The target is an RHS repeat protein from Myxococcota, or possibly a single domain of it. Its site is a face of β-strands, rich in aromatic and aliphatic side chains and bordered by loops.

Target sequence: MTRYFEKFYNSDPMVEISADEASARDTYTIEDDVPMRRYRRFIDRELHTIIYAEWADPTEPLADFRRLASGVPGQIFSPVTRLPHGGCSWTCWYVNADGTVKKALEPEFAADGNFLRETLRGPEGTLITYTIYHYDRDGHLLELVTHAPDGTVLNTQDA

The starting design, an 85-residue minibinder: MINLEKLKKEAIYALKAFARQVFDGENEELNKKLEELFETSDEEFAEKFEEVLEIVKENVVAGQYKWYVKSIKKALKRYKKKKSE

Here is the predicted structure of the unmutated complex.
């Protein structure tokens, strides 16, 4: 049961379109496998990216991506995890066109919407860096500090 | 005391984080547009910022982007409020 969308998750609700309408557009998205939560993004009428939504573990979608061998990169998204402080986090695995995992990125947000942390992991999950966003008492961003796994400061960017 | 330049930077850093999630740093044209925002006048900033935000939103593929948009809108609103003072 294939569904077509003008854009993928760019508004609430998503704008579903007919297959005929999609065929007439340069840019559209296909939900082409509901069990896998798999989507294909087309830009300039060409397949651009394959996406898997709501996967806590990348193993099964990664196997599916490799089986398709579509020649474009992929992204695998975990579900959103709600954190005790009321914010959230998730993981996005970036997959090269050849099926190898490039890296994973893990953002974290506070309940009030402030972006708190961005964690970068290598292909096998090894921590590479994490960047902490520091805010003052009034909620204004002071600086971004990037750390090595052992906590060593690699870079500080003043806001 | 926070000033307009600081609020502009806050908004841009929030938008850059969103762009990293969506593009993984692989879009040089977008990267240039993001850097140009630092040099954008207060008269043009909100409009140019919204244009870049829409480019990123057009390429979003998962519902998680709502959290980035919340962060970005918060920063942009603070900028607009300060500008109108």
């Amino acid at each position: 049961m294939t569904r077509y969308f003008e854009k993928f998750y760019n508004s609430d609700p998503m704008v579903e379109i007919s297959a005929d309408e999609a065929s007439a557009r340069d840019t559209y998205t296909i939900e082409d496998d509901v069990p896998m939560r798999r989507y294909r993004r087309f830009i300039d009428r060409e397949l651009h990216t394959i996406i898997y939504a709501e996967w806590a573990d990348p193993t099964e979608p990664l196997a599916d991506f490799r089986r398709l061998a579509s020649g474009v990169p992929g992204q695998i998204f975990s579900p959103v995890t709600r954190l005790p402080h009321g914010g959230c986090s998730w993981t996005c695995w970036y997959v090269n066109a050849d099926g190898t995992v490039k890296k994973a990125l893990e953002p974290e947000f506070a309940a009030d919407g402030n972006f708190l942390r961005e964690t970068l992991r290598g292909p096998e999950g090894t921590l590479i860096t994490y960047t902490i966003y520091h805010y003052d008492r009034d909620g204004h961003l002071l600086e971004l500090v990037t750390h090595a796994p052992d906590g060593t400061v690699l870079n500080t960017q003043d806001a | 005391m926070i000033n307009l330049e600081k609020l502009k930077k806050e908004a841009i850093y929030a938008l850059k984080a969103f762009a990293r999630q969506v593009f993984d740093g692989e879009n040089e044209e977008l990267n240039k547009k993001l850097e140009e925002l630092f040099e954008t006048s207060d008269e043009e900033f909100a409009e140019k910022f919204e244009e870049v935000l829409e480019i990123v939103k057009e390429n979003v593929v998962a519902g998680q982007y709502k959290w980035y948009v919340k962060s970005i809108k918060k920063a942009l609103k603070r900028y607009k409020k300060k500008k109108s003072e």

The binder engages mainly through its first and fourth helices. Helix 1 runs from the target's C-terminal Ala159, past Leu141 and Phe115, to Tyr94. Helix 4 covers the target's Trp90 and Phe109 and reaches the loops bearing Asp112 and His140. Every structure here is predicted, and every binding outcome is inferred from those predictions, not measured.

Introducing Q21Y into the starting design increases its predicted affinity. The binder's Gln21, in helix 1, hydrogen-bonds to the target's Trp90 and Tyr94. Tyrosine keeps the bond to Trp90 and the backbone bond to Tyr94 while laying its ring against Phe77 and Trp90. This added aromatic packing probably explains the gain, and the mutation is carried forward.

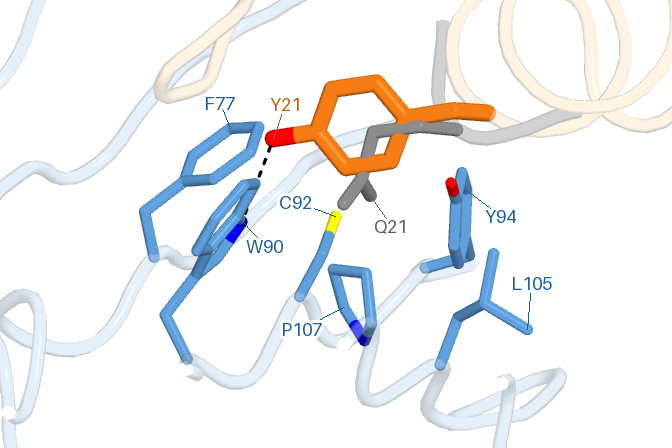
Q21Y, with the old side chain gray, the new one orange, and target residues including Phe77, Trp90 and Tyr94 blue. Only one of the repeated predictions is pictured each time, with dashes for its possible hydrogen bonds; the discussion ignores those that don't recur across predictions.

Should the binder carry A62K, its affinity is expected to fall sharply. Ala62, in the loop before helix 4, nestles among the target's Phe8, Ile51 and Phe77. Lysine lies against the target's Asp12 instead, apparently too long and too charged for that hydrophobic niche.

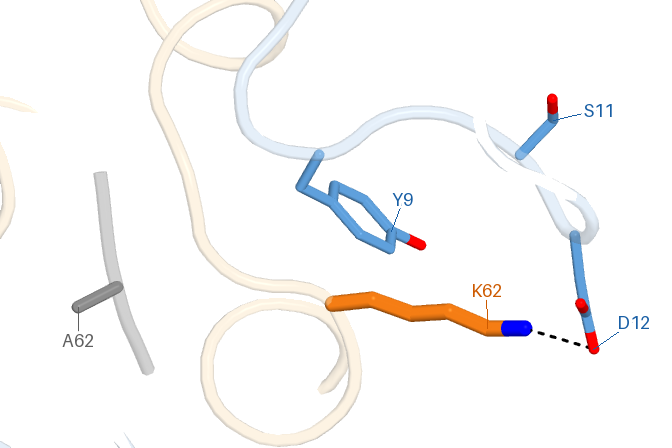
A62K near the target's Tyr9, Ser11 and Asp12, with the old binder superimposed on the new pose.

With R20K, the modelled association seems to deteriorate. Arg20 of helix 1 forms a salt bridge with the target's Glu118 and a hydrogen bond with Tyr133. Lysine keeps the bridge but loses the hydrogen bond, suggesting that arginine's branched head offers more than charge.

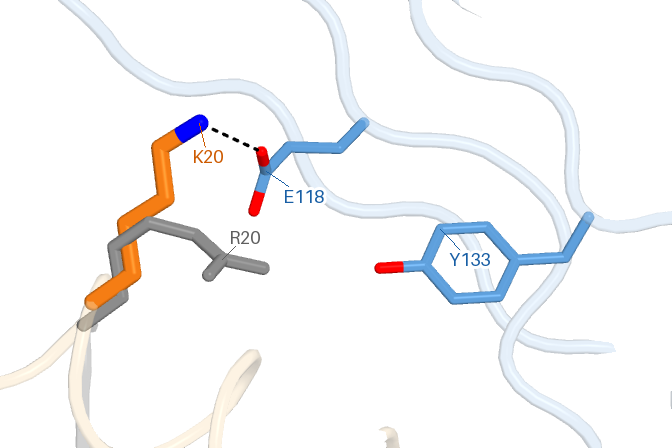
R20K beside the target's Glu118 and Tyr133.

The E26G variant is predicted to perform on par with the best design so far. Glycine gives up this loop position's salt bridge to the target's Lys102, which therefore seems to contribute little. The mutation is not kept.

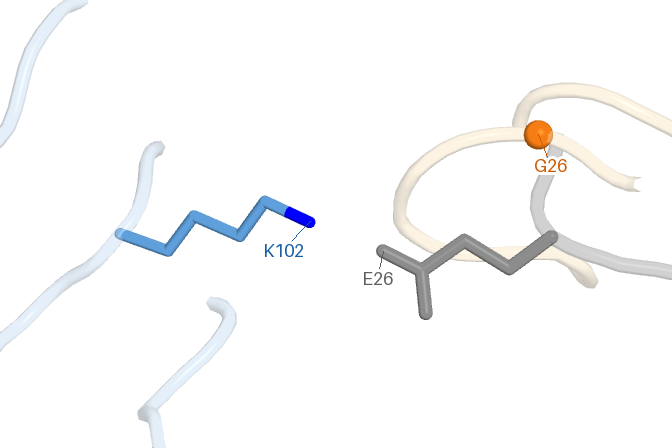
E26G beside the target's Lys102.

It would seem that A17D/Y21T/E26H leaves predicted affinity far lower. In the binder, Thr21 loses the aromatic packing and His26 the salt bridge. Asp17 brings a charge against the target's Phe115 and hydrogen-bonds to Tyr133, which loses its bond to the binder's Arg20. Positions 17 and 21 are the likelier causes, though neither is isolated.

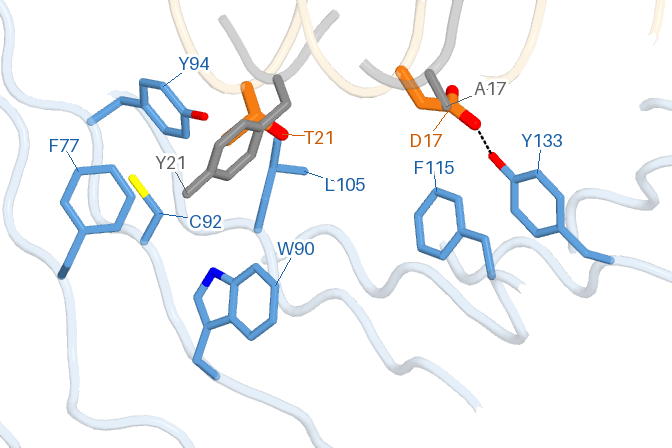
Y21T and A17D among the target's Phe77, Trp90, Tyr94, Phe115 and Tyr133.

Introducing K9Y/A62S/R78L greatly decreases computed affinity. The binder's Tyr9 rests on the target's Ala159 as lysine does, but Ser62 trades packing against the target's Phe8 and Ile51 for a hydrogen bond to Gln75. Leu78, in helix 4, cannot make arginine's hydrogen bonds to the target's Asp138, Gly139 and His140. Either loss could be responsible.

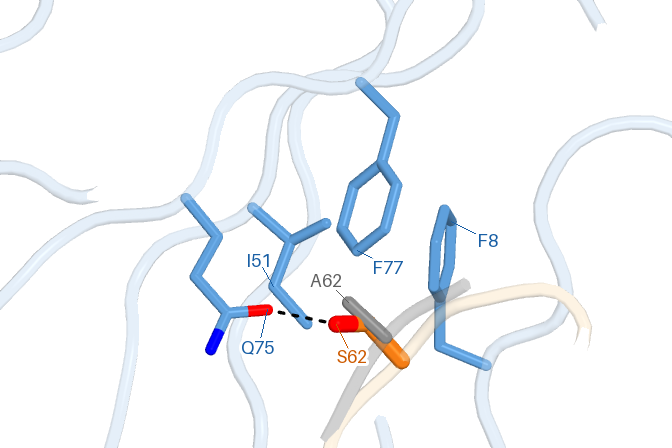
A62S among the target's Phe8, Ile51, Gln75 and Phe77.

Should the binder carry L7V/Y13T/R20L, its affinity is predicted to fall steeply. Binder position 7 only grazes the target either way. Tyr13, however, spreads from helix 1 over the target's Leu141, Leu144, Gln157 and Ala159, and threonine reaches just the leucines. The binder's Leu20 also forfeits the links to the target's Glu118 and Tyr133, probably compounding the damage.

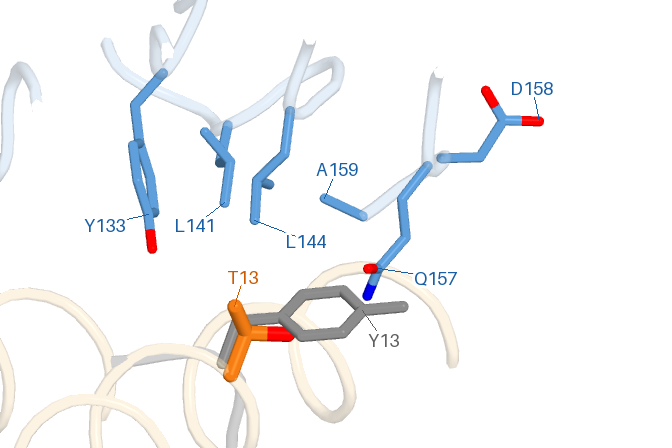
Y13T near the target's Leu141, Leu144, Gln157 and Ala159.

With K74Y, the modelled association deteriorates markedly. Lys74 of helix 4 grips a target loop, forming a salt bridge with Asp112 and hydrogen bonds to its backbone and to Asn114. Tyrosine finds no lasting contact there, so this polar spot appears to call for a flexible cation.

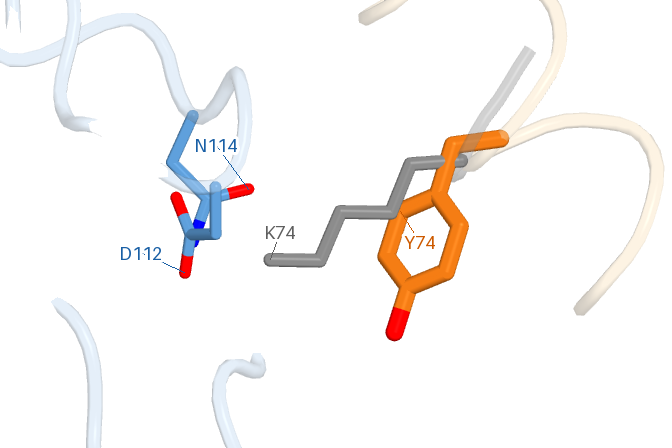
K74Y beside the target's Asp112 and Asn114.

The I2L/Y13L/V22S variant is predicted to perform far worse than the best design so far. The binder's Leu2 still meets the target's His140, and Ser22 loses only a glancing contact. At position 13, leucine retains just the target's Leu141. This again points to the tyrosine, although the binder's Ala62 also loses packing.

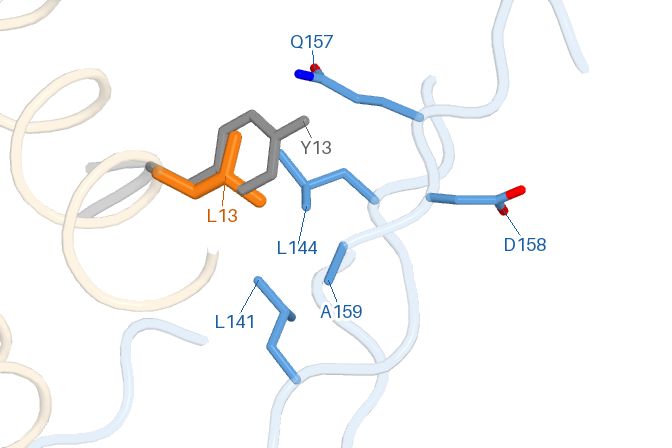
Y13L near the target's Leu141, Leu144 and Gln157.

It would seem that R78K leaves predicted affinity higher. Lysine preserves the hydrogen bonds to the target's His140 and Gly139 backbone, dropping the one to Asp138. Elsewhere, the binder's Tyr21 gains contact with the target's Leu105, and its Ser71 bonds to the backbone of the target's Gly113. The helix may settle more comfortably, but the contacts give no clear reason. R78K joins Q21Y in the best design so far.

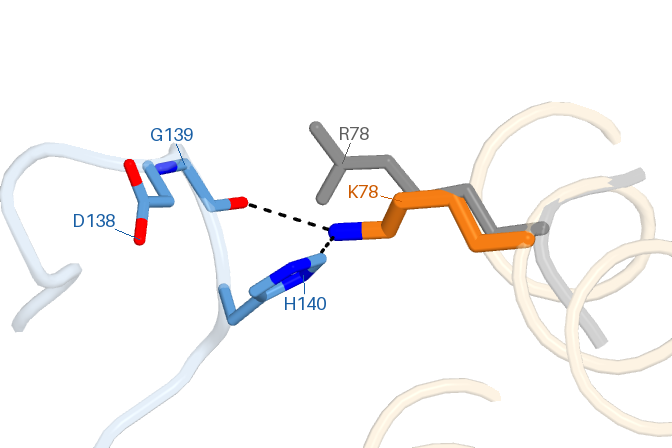
R78K beside the target's Asp138, Gly139 and His140.

Introducing A17V sharply decreases predicted affinity. The binder's Ala17 sits against the target's Phe115, and valine touches Tyr133 as well. Yet along the same helix, Lys6 loses the target's Ala159 and Tyr13 loses the target's Leu144. The branched side chain may wedge helix 1 out of position.

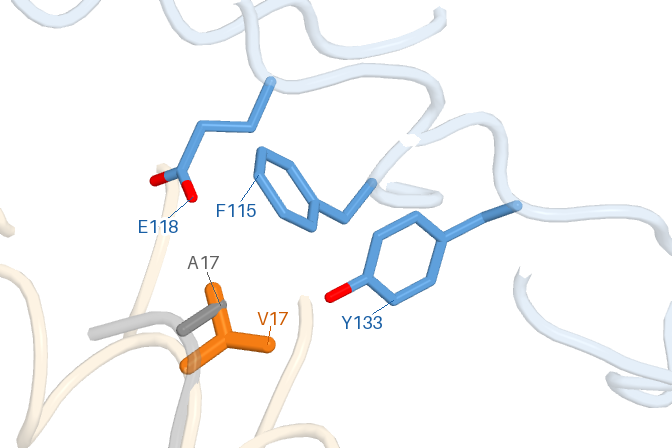
A17V near the target's Phe115, Glu118 and Tyr133.

Should the binder carry E10N/D24F/V61A, a large fall in affinity is expected. Its Asn10 preserves the contacts with the target's Leu141. In its loops, Phe24 stays against the target's Tyr94 without aspartate's salt bridges to Lys102 and Lys103, while Ala61 exchanges packing against the target's Arg41 for a backbone bond to Gln75. The binder's Tyr21 and Ala62 also lose contacts, so the cost cannot be assigned to one mutation.

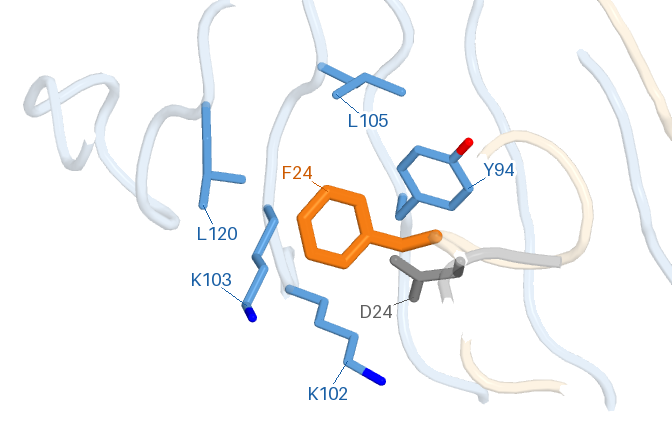
D24F near the target's Tyr94, Lys102 and Lys103.

With E10P/Y13E/Y65V, the computed association deteriorates greatly. The binder's Pro10 loses the hydrogen bond to the backbone of the target's Leu141 and may distort helix 1. At position 13, glutamate abandons Leu141 and puts a charge beside the target's Leu144. Contacts from the binder's Val65 to the target's Tyr9 and Asp12 evidently do not compensate.

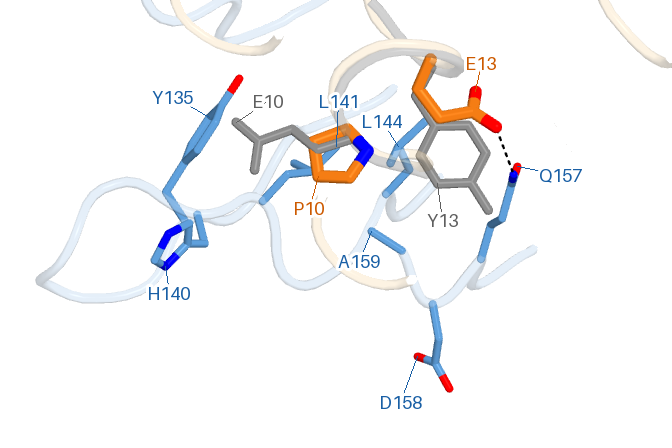
Y13E and E10P near the target's His140, Leu141, Leu144 and Gln157.

The Y65H variant is predicted to match the best design so far. In helix 4, tyrosine only brushes the target's Tyr9, whereas histidine packs against it. The closer contact seems to matter little, and the binder keeps Tyr65.

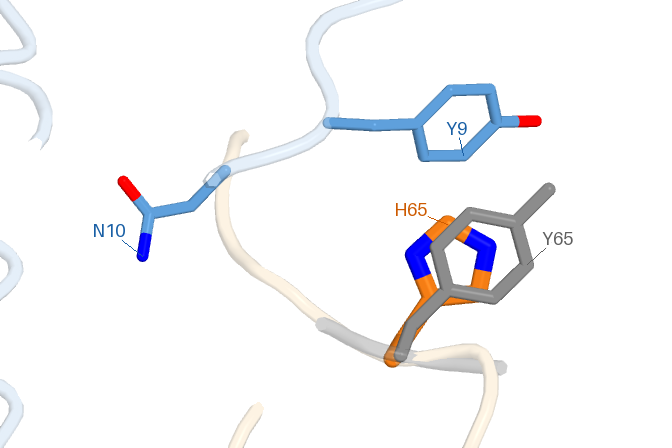
Y65H beside the target's Tyr9 and Asn10.

It would seem that K78N leaves computed affinity lower. Asparagine still touches the target's His140 but no longer hydrogen-bonds to it or to Gly139. Although polar, it is probably too short to replace lysine.

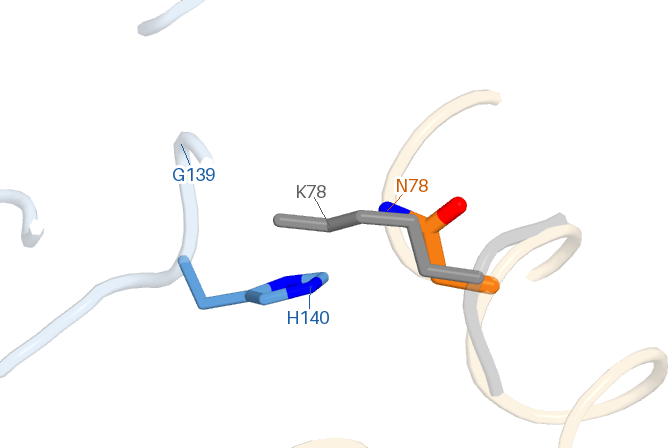
K78N beside the target's Gly139 and His140.

Introducing K6R/D24G/W67F increases predicted affinity. In helix 1, Arg6 trades a hydrogen bond to the target's Ala159 for a salt bridge with Asp136 and a bond to the Leu141 backbone. The binder's Gly24 meets the target's Lys102 and Lys103 through backbone hydrogen bonds in place of salt bridges. In helix 4, Phe67 stays on the target's Cys88, Trp90 and Phe109, exchanging Arg82 for Val80. No single mutation can take the credit, and all three are carried forward.

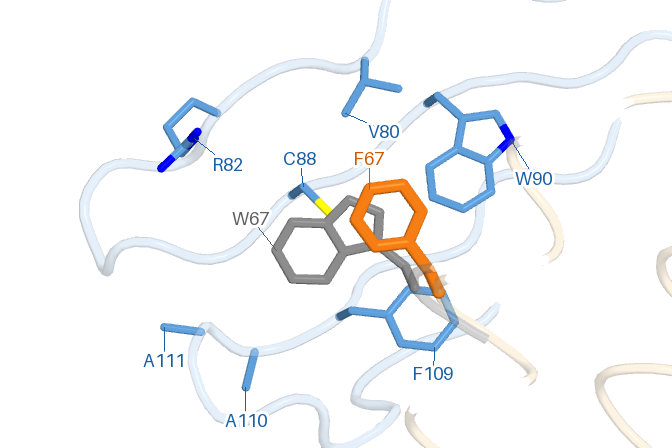
W67F among the target's Val80, Arg82, Cys88, Trp90 and Phe109.

Should the binder now carry F67D, its affinity is expected to hold steady. Aspartate still touches the target's Trp90 and Phe109 but leaves Val80 and Cys88. The contacts do not explain why a charge is tolerated on this hydrophobic patch. The binder retains Phe67.

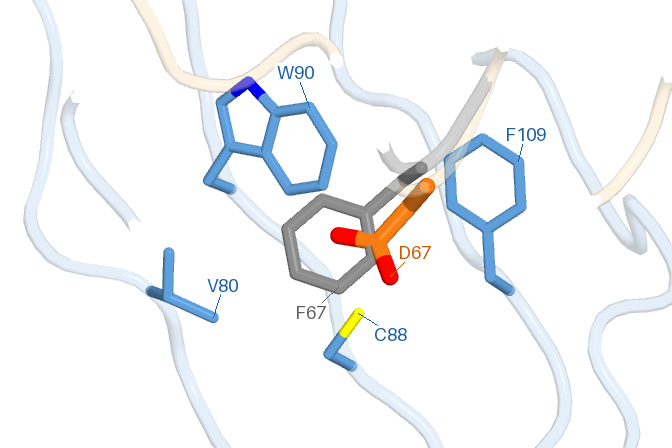
F67D near the target's Val80, Cys88, Trp90 and Phe109.

With F67H, the modelled association seems to hold. Histidine covers the target's Cys88, Trp90 and Phe109, losing Val80. This binder position appears permissive, and the mutation is not adopted.

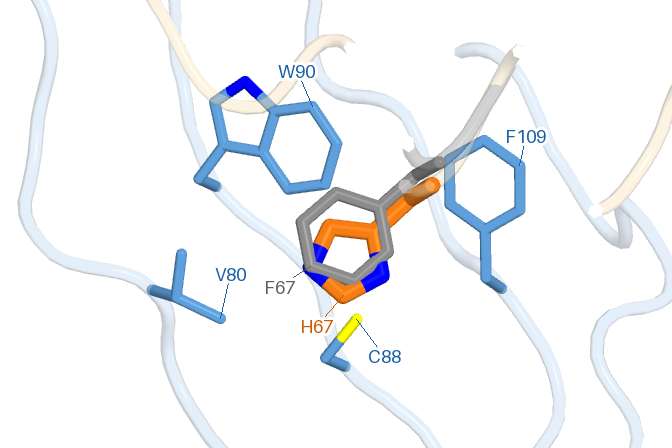
F67H near the target's Val80, Cys88, Trp90 and Phe109.

The best design overall carries K6R/Q21Y/D24G/W67F/R78K. It is predicted to bind far better than the starting design, and its interface is modelled with confidence.

Final sequence: MINLERLKKEAIYALKAFARYVFGGENEELNKKLEELFETSDEEFAEKFEEVLEIVKENVVAGQYKFYVKSIKKALKKYKKKKSE

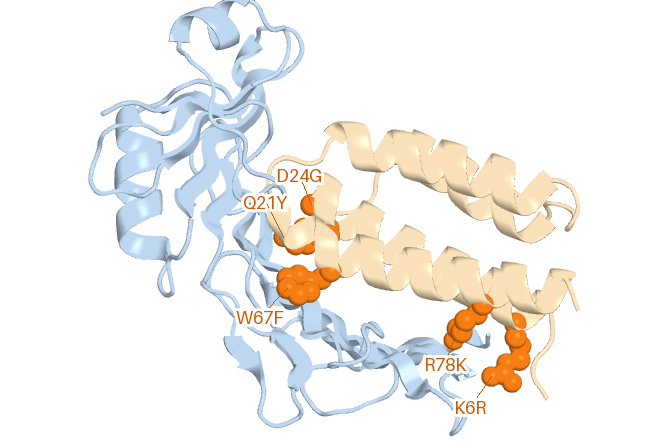
The final complex, with the target pale blue, the binder pale orange, and side chains that differ from the start as orange spheres.

Against this target, the predictions favor aromatic packing secured by long, positively charged side chains. On binder helix 1, they favor Tyr21 against the target's Trp90, Arg20 between the target's Glu118 and Tyr133, and, judging from combined mutations, Tyr13 over the target's Leu141 and Leu144. On helix 4, they favor lysines at 74 and 78, reaching the target's Asp112 and His140 loops. The binder's Arg6, Gly24 and Phe67 are supported only as a set, while positions 26, 65 and 67 tolerate the single replacements tried.

Binder positions 17 and 62 fare best as alanine, close against the target's Phe115 and Phe77 respectively. The predictions argue against adding bulk or charge at those positions, shrinking the tyrosines of helix 1, or replacing the basic residues at 20, 74 and 78 with side chains that cannot keep their hydrogen bonds.